# Side-chain swaps in a minibinder for a NIPSNAP domain-containing protein

The surface this binder covers combines strands, helices and loops, with hydrophobic side chains lying among polar and charged ones. It belongs to a NIPSNAP domain-containing protein from Pseudomonadota, possibly represented here by a single domain.

Target sequence: MKIMTKFAAISTMMGTMALAQPAFAQLEAYQDYNINEATSIVTTVKVDSNMIDYYLEGLRSTWAPSNDLAIGLGQMEGYSIFVSALPNSGAFNVVLVTNFKSTADLAPSKARNDAFMEKWGKEQQKLSRKTSKGYPDIRTITGSYMMNEVTFVKEEE

Starting minibinder, 87 residues: GLDVELLDDDLEAELIFALDANGDPILRITVDLDEPPDPDQEVLILIEAEVNGVSEVYGIHPGDSVDVPASEEDNIKVGVAPYPRDV

The predicted pose of the binder on its target:
Amino acid sequence: MKIMTKFAAISTMMGTMALAQPAFAQLEAYQDYNINEATSIVTTVKVDSNMIDYYLEGLRSTWAPSNDLAIGLGQMEGYSIFVSALPNSGAFNVVLVTNFKSTADLAPSKARNDAFMEKWGKEQQKLSRKTSKGYPDIRTITGSYMMNEVTFVKEEE
Amino acid sequence: GLDVELLDDDLEAELIFALDANGDPILRITVDLDEPPDPDQEVLILIEAEVNGVSEVYGIHPGDSVDVPASEEDNIKVGVAPYPRDV
Repeated sequence: MKIMTKFAAISTMMGTMALAQPAFAQLEAYQDYNINEATSIVTTVKVDSNMIDYYLEGLRSTWAPSNDLAIGLGQMEGYSIFVSALPNSGAFNVVLVTNFKSTADLAPSKARNDAFMEKWGKEQQKLSRKTSKGYPDIRTITGSYMMNEVTFVKEEE
Repeated sequence: GLDVELLDDDLEAELIFALDANGDPILRITVDLDEPPDPDQEVLILIEAEVNGVSEVYGIHPGDSVDVPASEEDNIKVGVAPYPRDV
């Protein structure tokens, strides 16, 4: 474990860009739309040709049961797996989603991890790690994102 | 004070007190993985920064940074963990 703390005064002078801006309507947060507390982690994956069934079996054996446990403990709201109908085109062909009530539920927590591991157990952790070590041979993680839902403010009639 | 907890042995963190472009104090948190198990795998790193009892959660990729409004005089707790693993 490595922790390095430094104090530095960093002045960044951004040049003022006094450009003529096009005149168009701009929405304002919490007046025209809400950024909701509901939070999702979205993972994009490119699975190699003809390997999707192998990847899904790995997820079914490890990732899905771990999510089911987290949901049962109240640590997660749900999850989804999406597979592209055109798996050989595009930058990714599988999307994994885990859903949480708020970003606070994603905060690193030893207590939450300990509660999970008490029921998950060392044997399931070992299987999950062993299974995932094989994934780089059959897929690439192309992106990972923390996202919040947006809804538009309804106008009164 | 600054209290930092890294919940994975492979995490490396650098925390620097600085000023933003407006001259306001920030804590810049940079997190990397020392020896990732797959160098091509994108990993999300979750950071909770609690400043004077108020928490915010951030997600970055290894080597990226977040700027947290804070100064050396604040009571700051930072927790860091990778997410997800085994995908």

Every structure and every effect on binding described here comes from computation, not experiment. Each variant is built on and compared with the template, the best design so far. Swaps are always in the binder, and target residues are labelled as such.

## Glu48→Phe

Problem: What does Glu48→Phe do in strand 4?

Solution: Computed binding goes down, so the template stays. Glu48 rests against target Ala107. The variant cannot be placed reliably, which leaves the cause open.

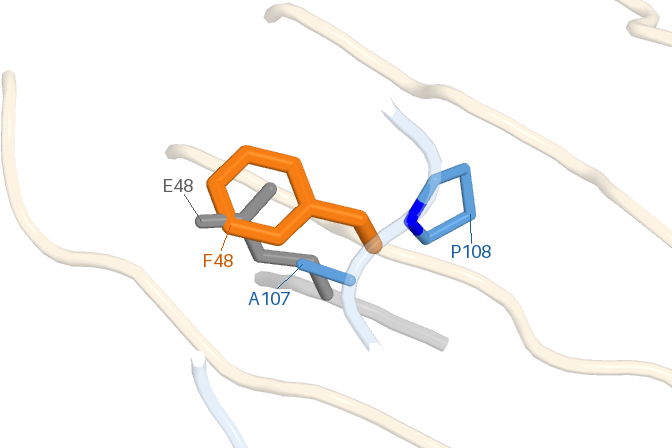
Glu48→Phe, with the old side chain gray, the new one orange, and target Ala107 and Pro108 blue. In every panel, a dashed line is a polar contact in that particular model; the text goes by what most predictions agree on, which may be fewer bonds.

## Ala21→Asn and Ile47→Tyr

Problem: How does the loop swap Ala21→Asn fare alongside Ile47→Tyr in strand 4?

Solution: The pair is inferior by the score and is dropped. Ala21 only grazes target Thr12, as Ile47 does target Pro108. The variant's placement is too uncertain to show new contacts.

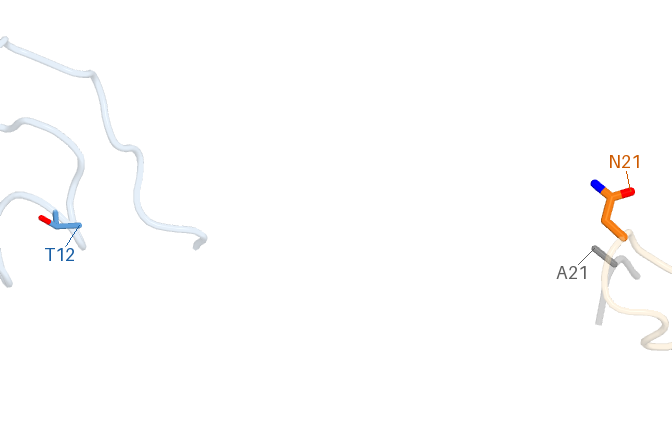
Ala21→Asn beside target Thr12.

## Asp40→Ala

Problem: What follows when Asp40→Ala removes a loop charge?

Solution: Computed binding goes up, and Ala40 joins the template. Aspartate brushes target Thr140 and Ile141, alanine only the latter. These faint contacts explain little, though shedding an unpaired charge may help.

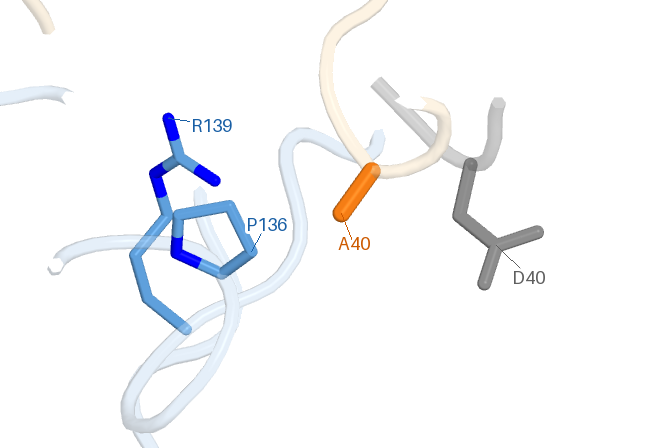
Asp40→Ala with target Pro136 and Arg139.

## Tyr83→Phe and Val87→Trp

Problem: How do Tyr83→Phe in strand 7 and Val87→Trp at the C-terminus perform together?

Solution: The predicted effect is negative, and neither is kept. Phe83 retains target Ile41 but lacks the hydroxyl that bonds to target Thr98. Trp87, like valine, meets target Trp63 and Leu96, but gains a hydrogen bond to target Thr43 while losing one to target Tyr55. Either swap could be responsible.

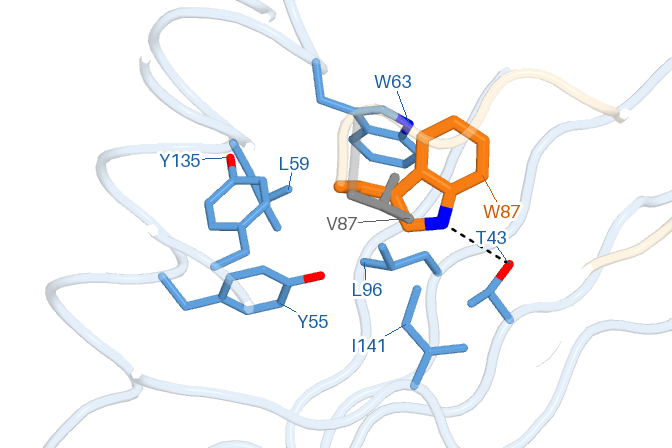
Val87→Trp among target Thr43, Tyr55, Trp63 and Leu96.

## Val57→Ile

Problem: Val57→Ile adds one carbon in strand 5. What results?

Solution: Computed binding falls, so valine stays. Both side chains lie against target Thr103 and Ala107, and the contacts do not explain the decline.

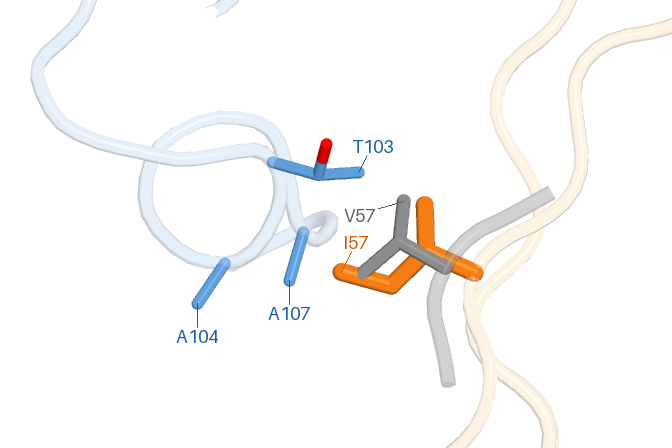
Val57→Ile near target Thr103, Ala104 and Ala107.

## Glu42→Ala and Leu44→Val

Problem: What happens when Glu42→Ala and Leu44→Val shorten side chains in strand 4?

Solution: This variant is superior by the score and becomes the template. Position 42 moves from target Gly143 to Ile141, and position 44 from target Ile41 to Ser144 and Tyr145. Binder Gln41 gains a backbone hydrogen bond with target Ser144. Smaller side chains may let the backbones approach, although neither swap is tested alone.

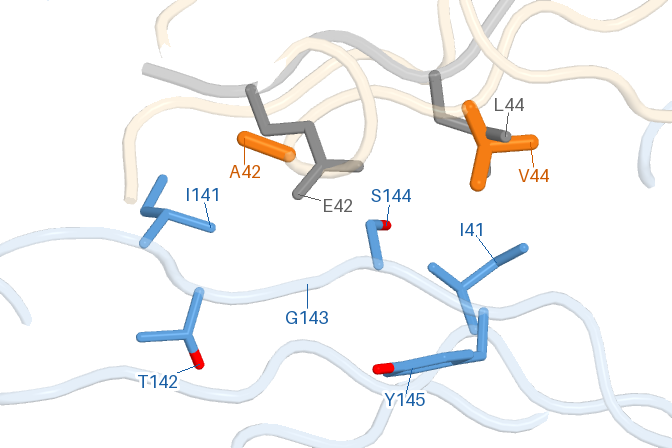
Glu42→Ala and Leu44→Val with target Ile41 and Ile141 through Tyr145.

## Tyr83→Asp and Asp86→Asn

Problem: What is the effect of Tyr83→Asp with Asp86→Asn in the terminal loop?

Solution: Computed binding drops sharply, and both are discarded. Tyr83 nestles against target Ile41, Phe100 and Leu106 and bonds to target Thr98, whereas Asp83 merely skims the isoleucine. Asn86 loses aspartate's hydrogen bond to target Ser128. A short acid probably suits the hydrophobic patch poorly, but both swaps may contribute.

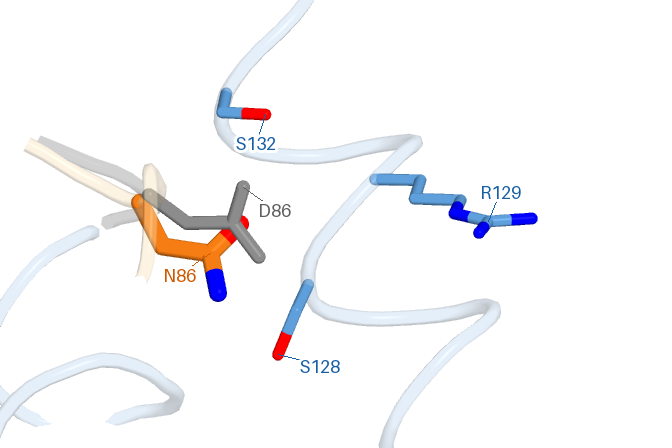
Asp86→Asn beside target Ser128, Arg129 and Ser132.

## Tyr83→Asp and Asp86→Phe

Problem: How does Tyr83→Asp fare when paired with Asp86→Phe?

Solution: It is far inferior by the score, leaving the template unchanged. The binder shifts, and Phe86 lies along target Gln125, Ser128, Arg129 and Ser132 without aspartate's hydrogen bond. Asp83 again forfeits the ring's packing, making it the common suspect, though it is never isolated.

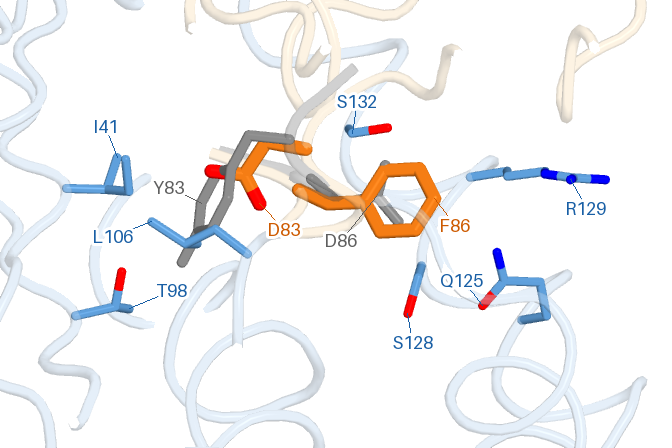
Tyr83→Asp and Asp86→Phe with target Ile41, Thr98, Ser128 and Arg129.

## Glu5→Thr

Problem: What does Glu5→Thr do in strand 1?

Solution: The predicted effect is negative, so Glu5 remains. Neither residue touches the target consistently. Binder Val44 loses target Tyr145 while other contacts form, leaving no clear explanation.

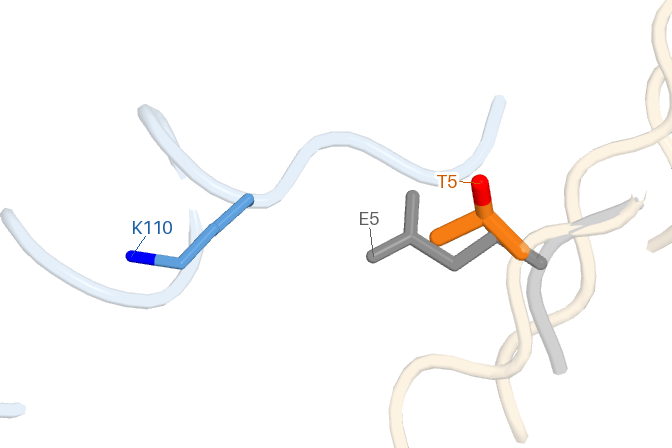
Glu5→Thr with target Lys110.

## Leu46→Ser

Problem: Leu46→Ser puts a hydroxyl in strand 4. How does the variant compare?

Solution: Computed binding goes down steeply, and leucine stays. Leu46 sits against target Leu106 and Pro108. Serine keeps the proline contact and bonds to the backbone of target Leu106, which apparently cannot replace the lost hydrophobic packing.

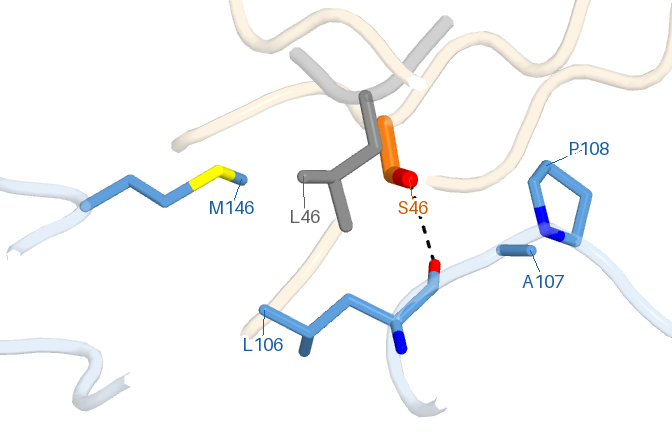
Leu46→Ser near target Leu106, Ala107, Pro108 and Met146.

## Arg85→Gln

Problem: What comes of Arg85→Gln in strand 7?

Solution: The predicted effect is positive, and Gln85 is carried forward. Arginine hardly reaches target Thr43 and Ile141, while glutamine hydrogen-bonds to target Thr43 and Trp63, suggesting that a shorter, neutral amide fits better. The binder also shifts: its Asp38 forms a salt bridge with target Arg129, and its Pro39 engages target Pro136 and Arg139. In exchange, binder Gln41 and Val44 release the target's Ser144–Tyr145 stretch.

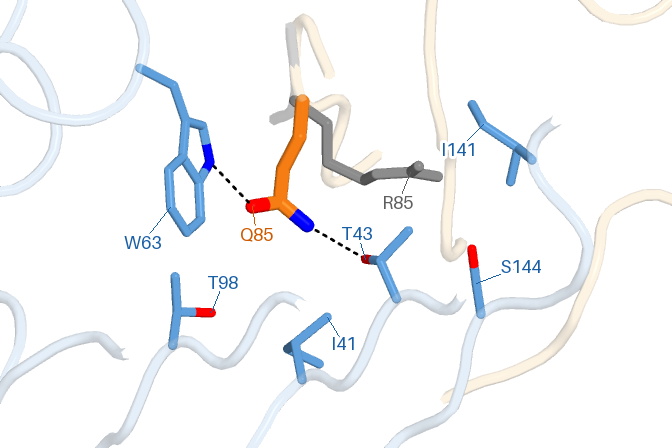
Arg85→Gln among target Thr43, Trp63 and Ile141.

## Ala42→Val and Glu48→Phe

Problem: How does strand 4 respond to Ala42→Val with Glu48→Phe?

Solution: The variant is much inferior by the score and is set aside. Position 42 keeps target Ile141, and Phe48 extends beyond target Ala107 to Leu106 and Pro108. However, the binder moves, separating its Leu46 from target Pro108 and breaking its Tyr83 bond to target Thr98. The added bulk may displace more useful contacts.

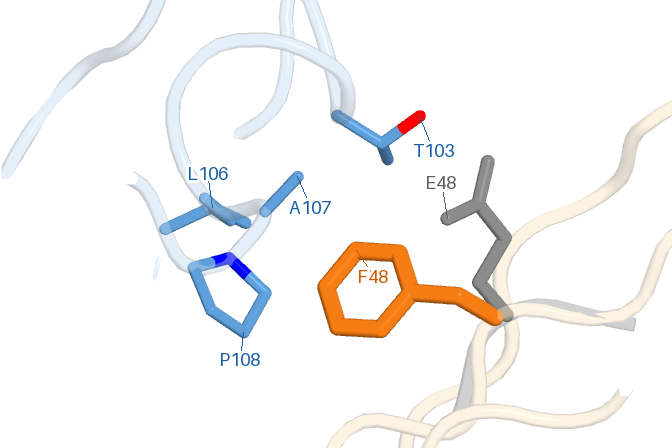
Glu48→Phe near target Leu106, Ala107 and Pro108, with the old binder overlaid on the new pose.

## Val57→Leu

Problem: What does Val57→Leu, with its different branching, produce?

Solution: A large fall in computed binding keeps valine in place. Leucine retains target Thr103 but trades target Ala107 for Leu106, while binder Leu46 and Glu48 lose target Pro108 and Ala107, respectively. Together with the isoleucine result, this suggests little room beyond valine.

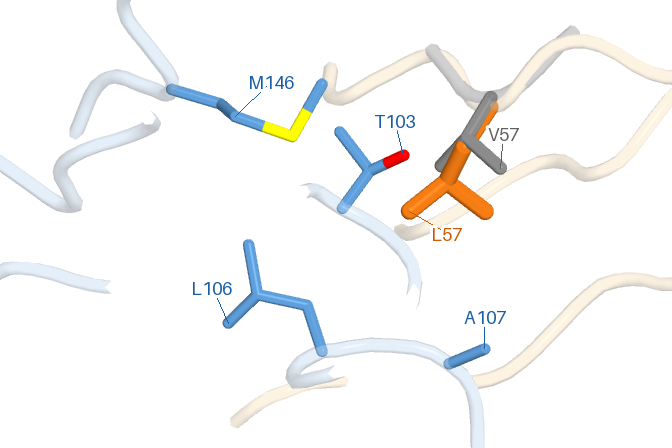
Val57→Leu near target Thr103, Leu106 and Ala107, with the old binder overlaid on the new pose.

## Val80→Tyr

Problem: How does Val80→Tyr fare in strand 7?

Solution: The predicted effect is strongly negative, and the template stands. Valine brushes target Pro108, but tyrosine finds no lasting partner. Binder Ala81 loses that proline, and binder Tyr83 loses target Ile41 and Thr98, so the harm is probably indirect.

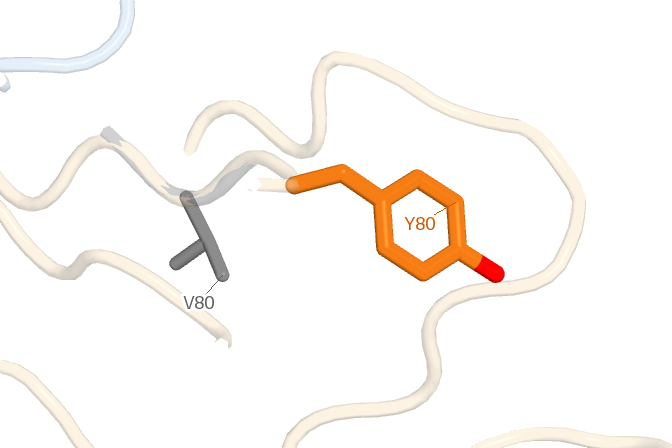
Val80→Tyr, with the old binder overlaid on the new pose and no target residue close enough to draw.

## Leu46→Met

Problem: What does the more flexible side chain of Leu46→Met bring?

Solution: Computed binding is essentially unchanged, and leucine is retained. Methionine preserves the contacts with target Leu106 and Pro108 and adds target Met146, while gains and losses elsewhere may cancel. Set beside serine, it suggests that a sizeable nonpolar side chain matters here.

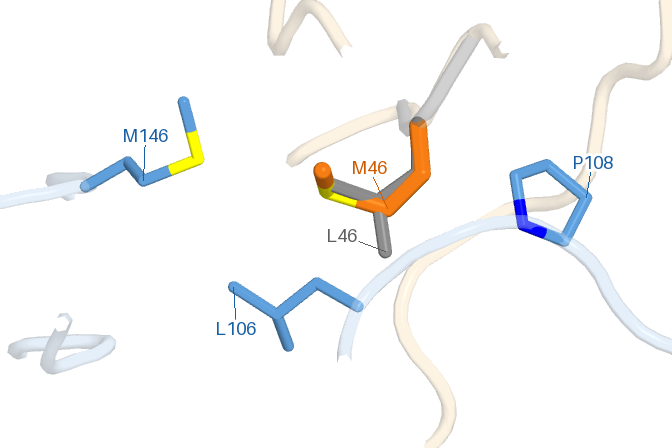
Leu46→Met near target Leu106, Pro108 and Met146, with the old binder overlaid on the new pose.

## Ala40→Gly and Ala81→Leu

Problem: What results from the loop swap Ala40→Gly plus Ala81→Leu in strand 7?

Solution: Computed binding goes far down, and neither is adopted. Ala40 rests on target Ser132, which glycine only grazes. Position 81 leaves target Pro108 for target Ile41, which binder Tyr83 loses. A looser loop, competition with the tyrosine, or both could be responsible.

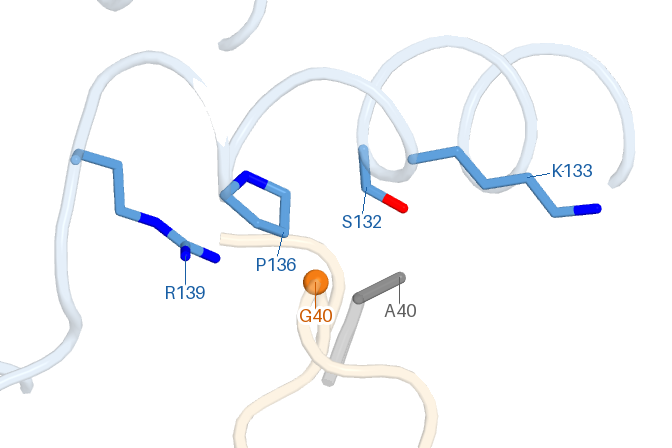
Ala40→Gly with target Ser132, Lys133, Pro136 and Arg139.

## What the target wants from a binder

The best design carries Asp40→Ala, Glu42→Ala, Leu44→Val and Arg85→Gln, and is far superior to the start by the score.

Final sequence: GLDVELLDDDLEAELIFALDANGDPILRITVDLDEPPDPAQAVVILIEAEVNGVSEVYGIHPGDSVDVPASEEDNIKVGVAPYPQDV

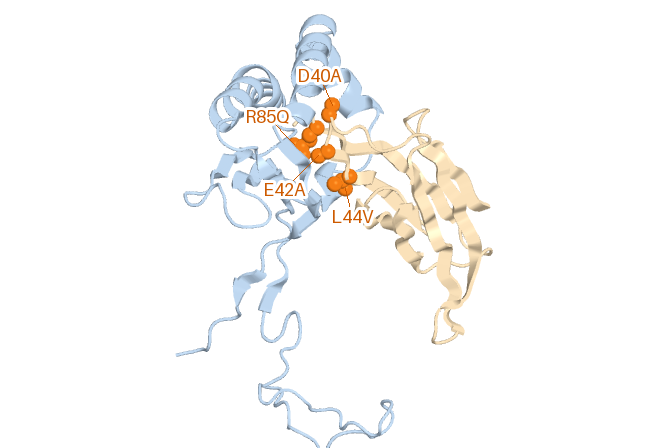
The final complex, with the target pale blue, the binder pale orange, and side chains that differ from the start as orange spheres.

The predictions favor a binder C-terminus that mixes packing with hydrogen bonds. Tyr83 offers a ring to target Ile41 and Phe100 and a hydroxyl to target Thr98. Gln85 presents a neutral amide to target Thr43 and Trp63, and Asp86 an acid to target Ser128 and Arg129. Compact Val87 fits against target Leu59, Trp63 and Leu96. Of these, only position 85 is tested alone.

Along target Thr103 to Pro108, the predictions favor leucine or methionine at binder position 46, glutamate at 48 and valine at 57. They also prefer alanine at 40, and alanine at 42 paired with valine at 44. They argue against serine at 46, extra bulk at 48, 57 or 80, and combinations that remove Tyr83 or dislodge it from its hydrophobic patch.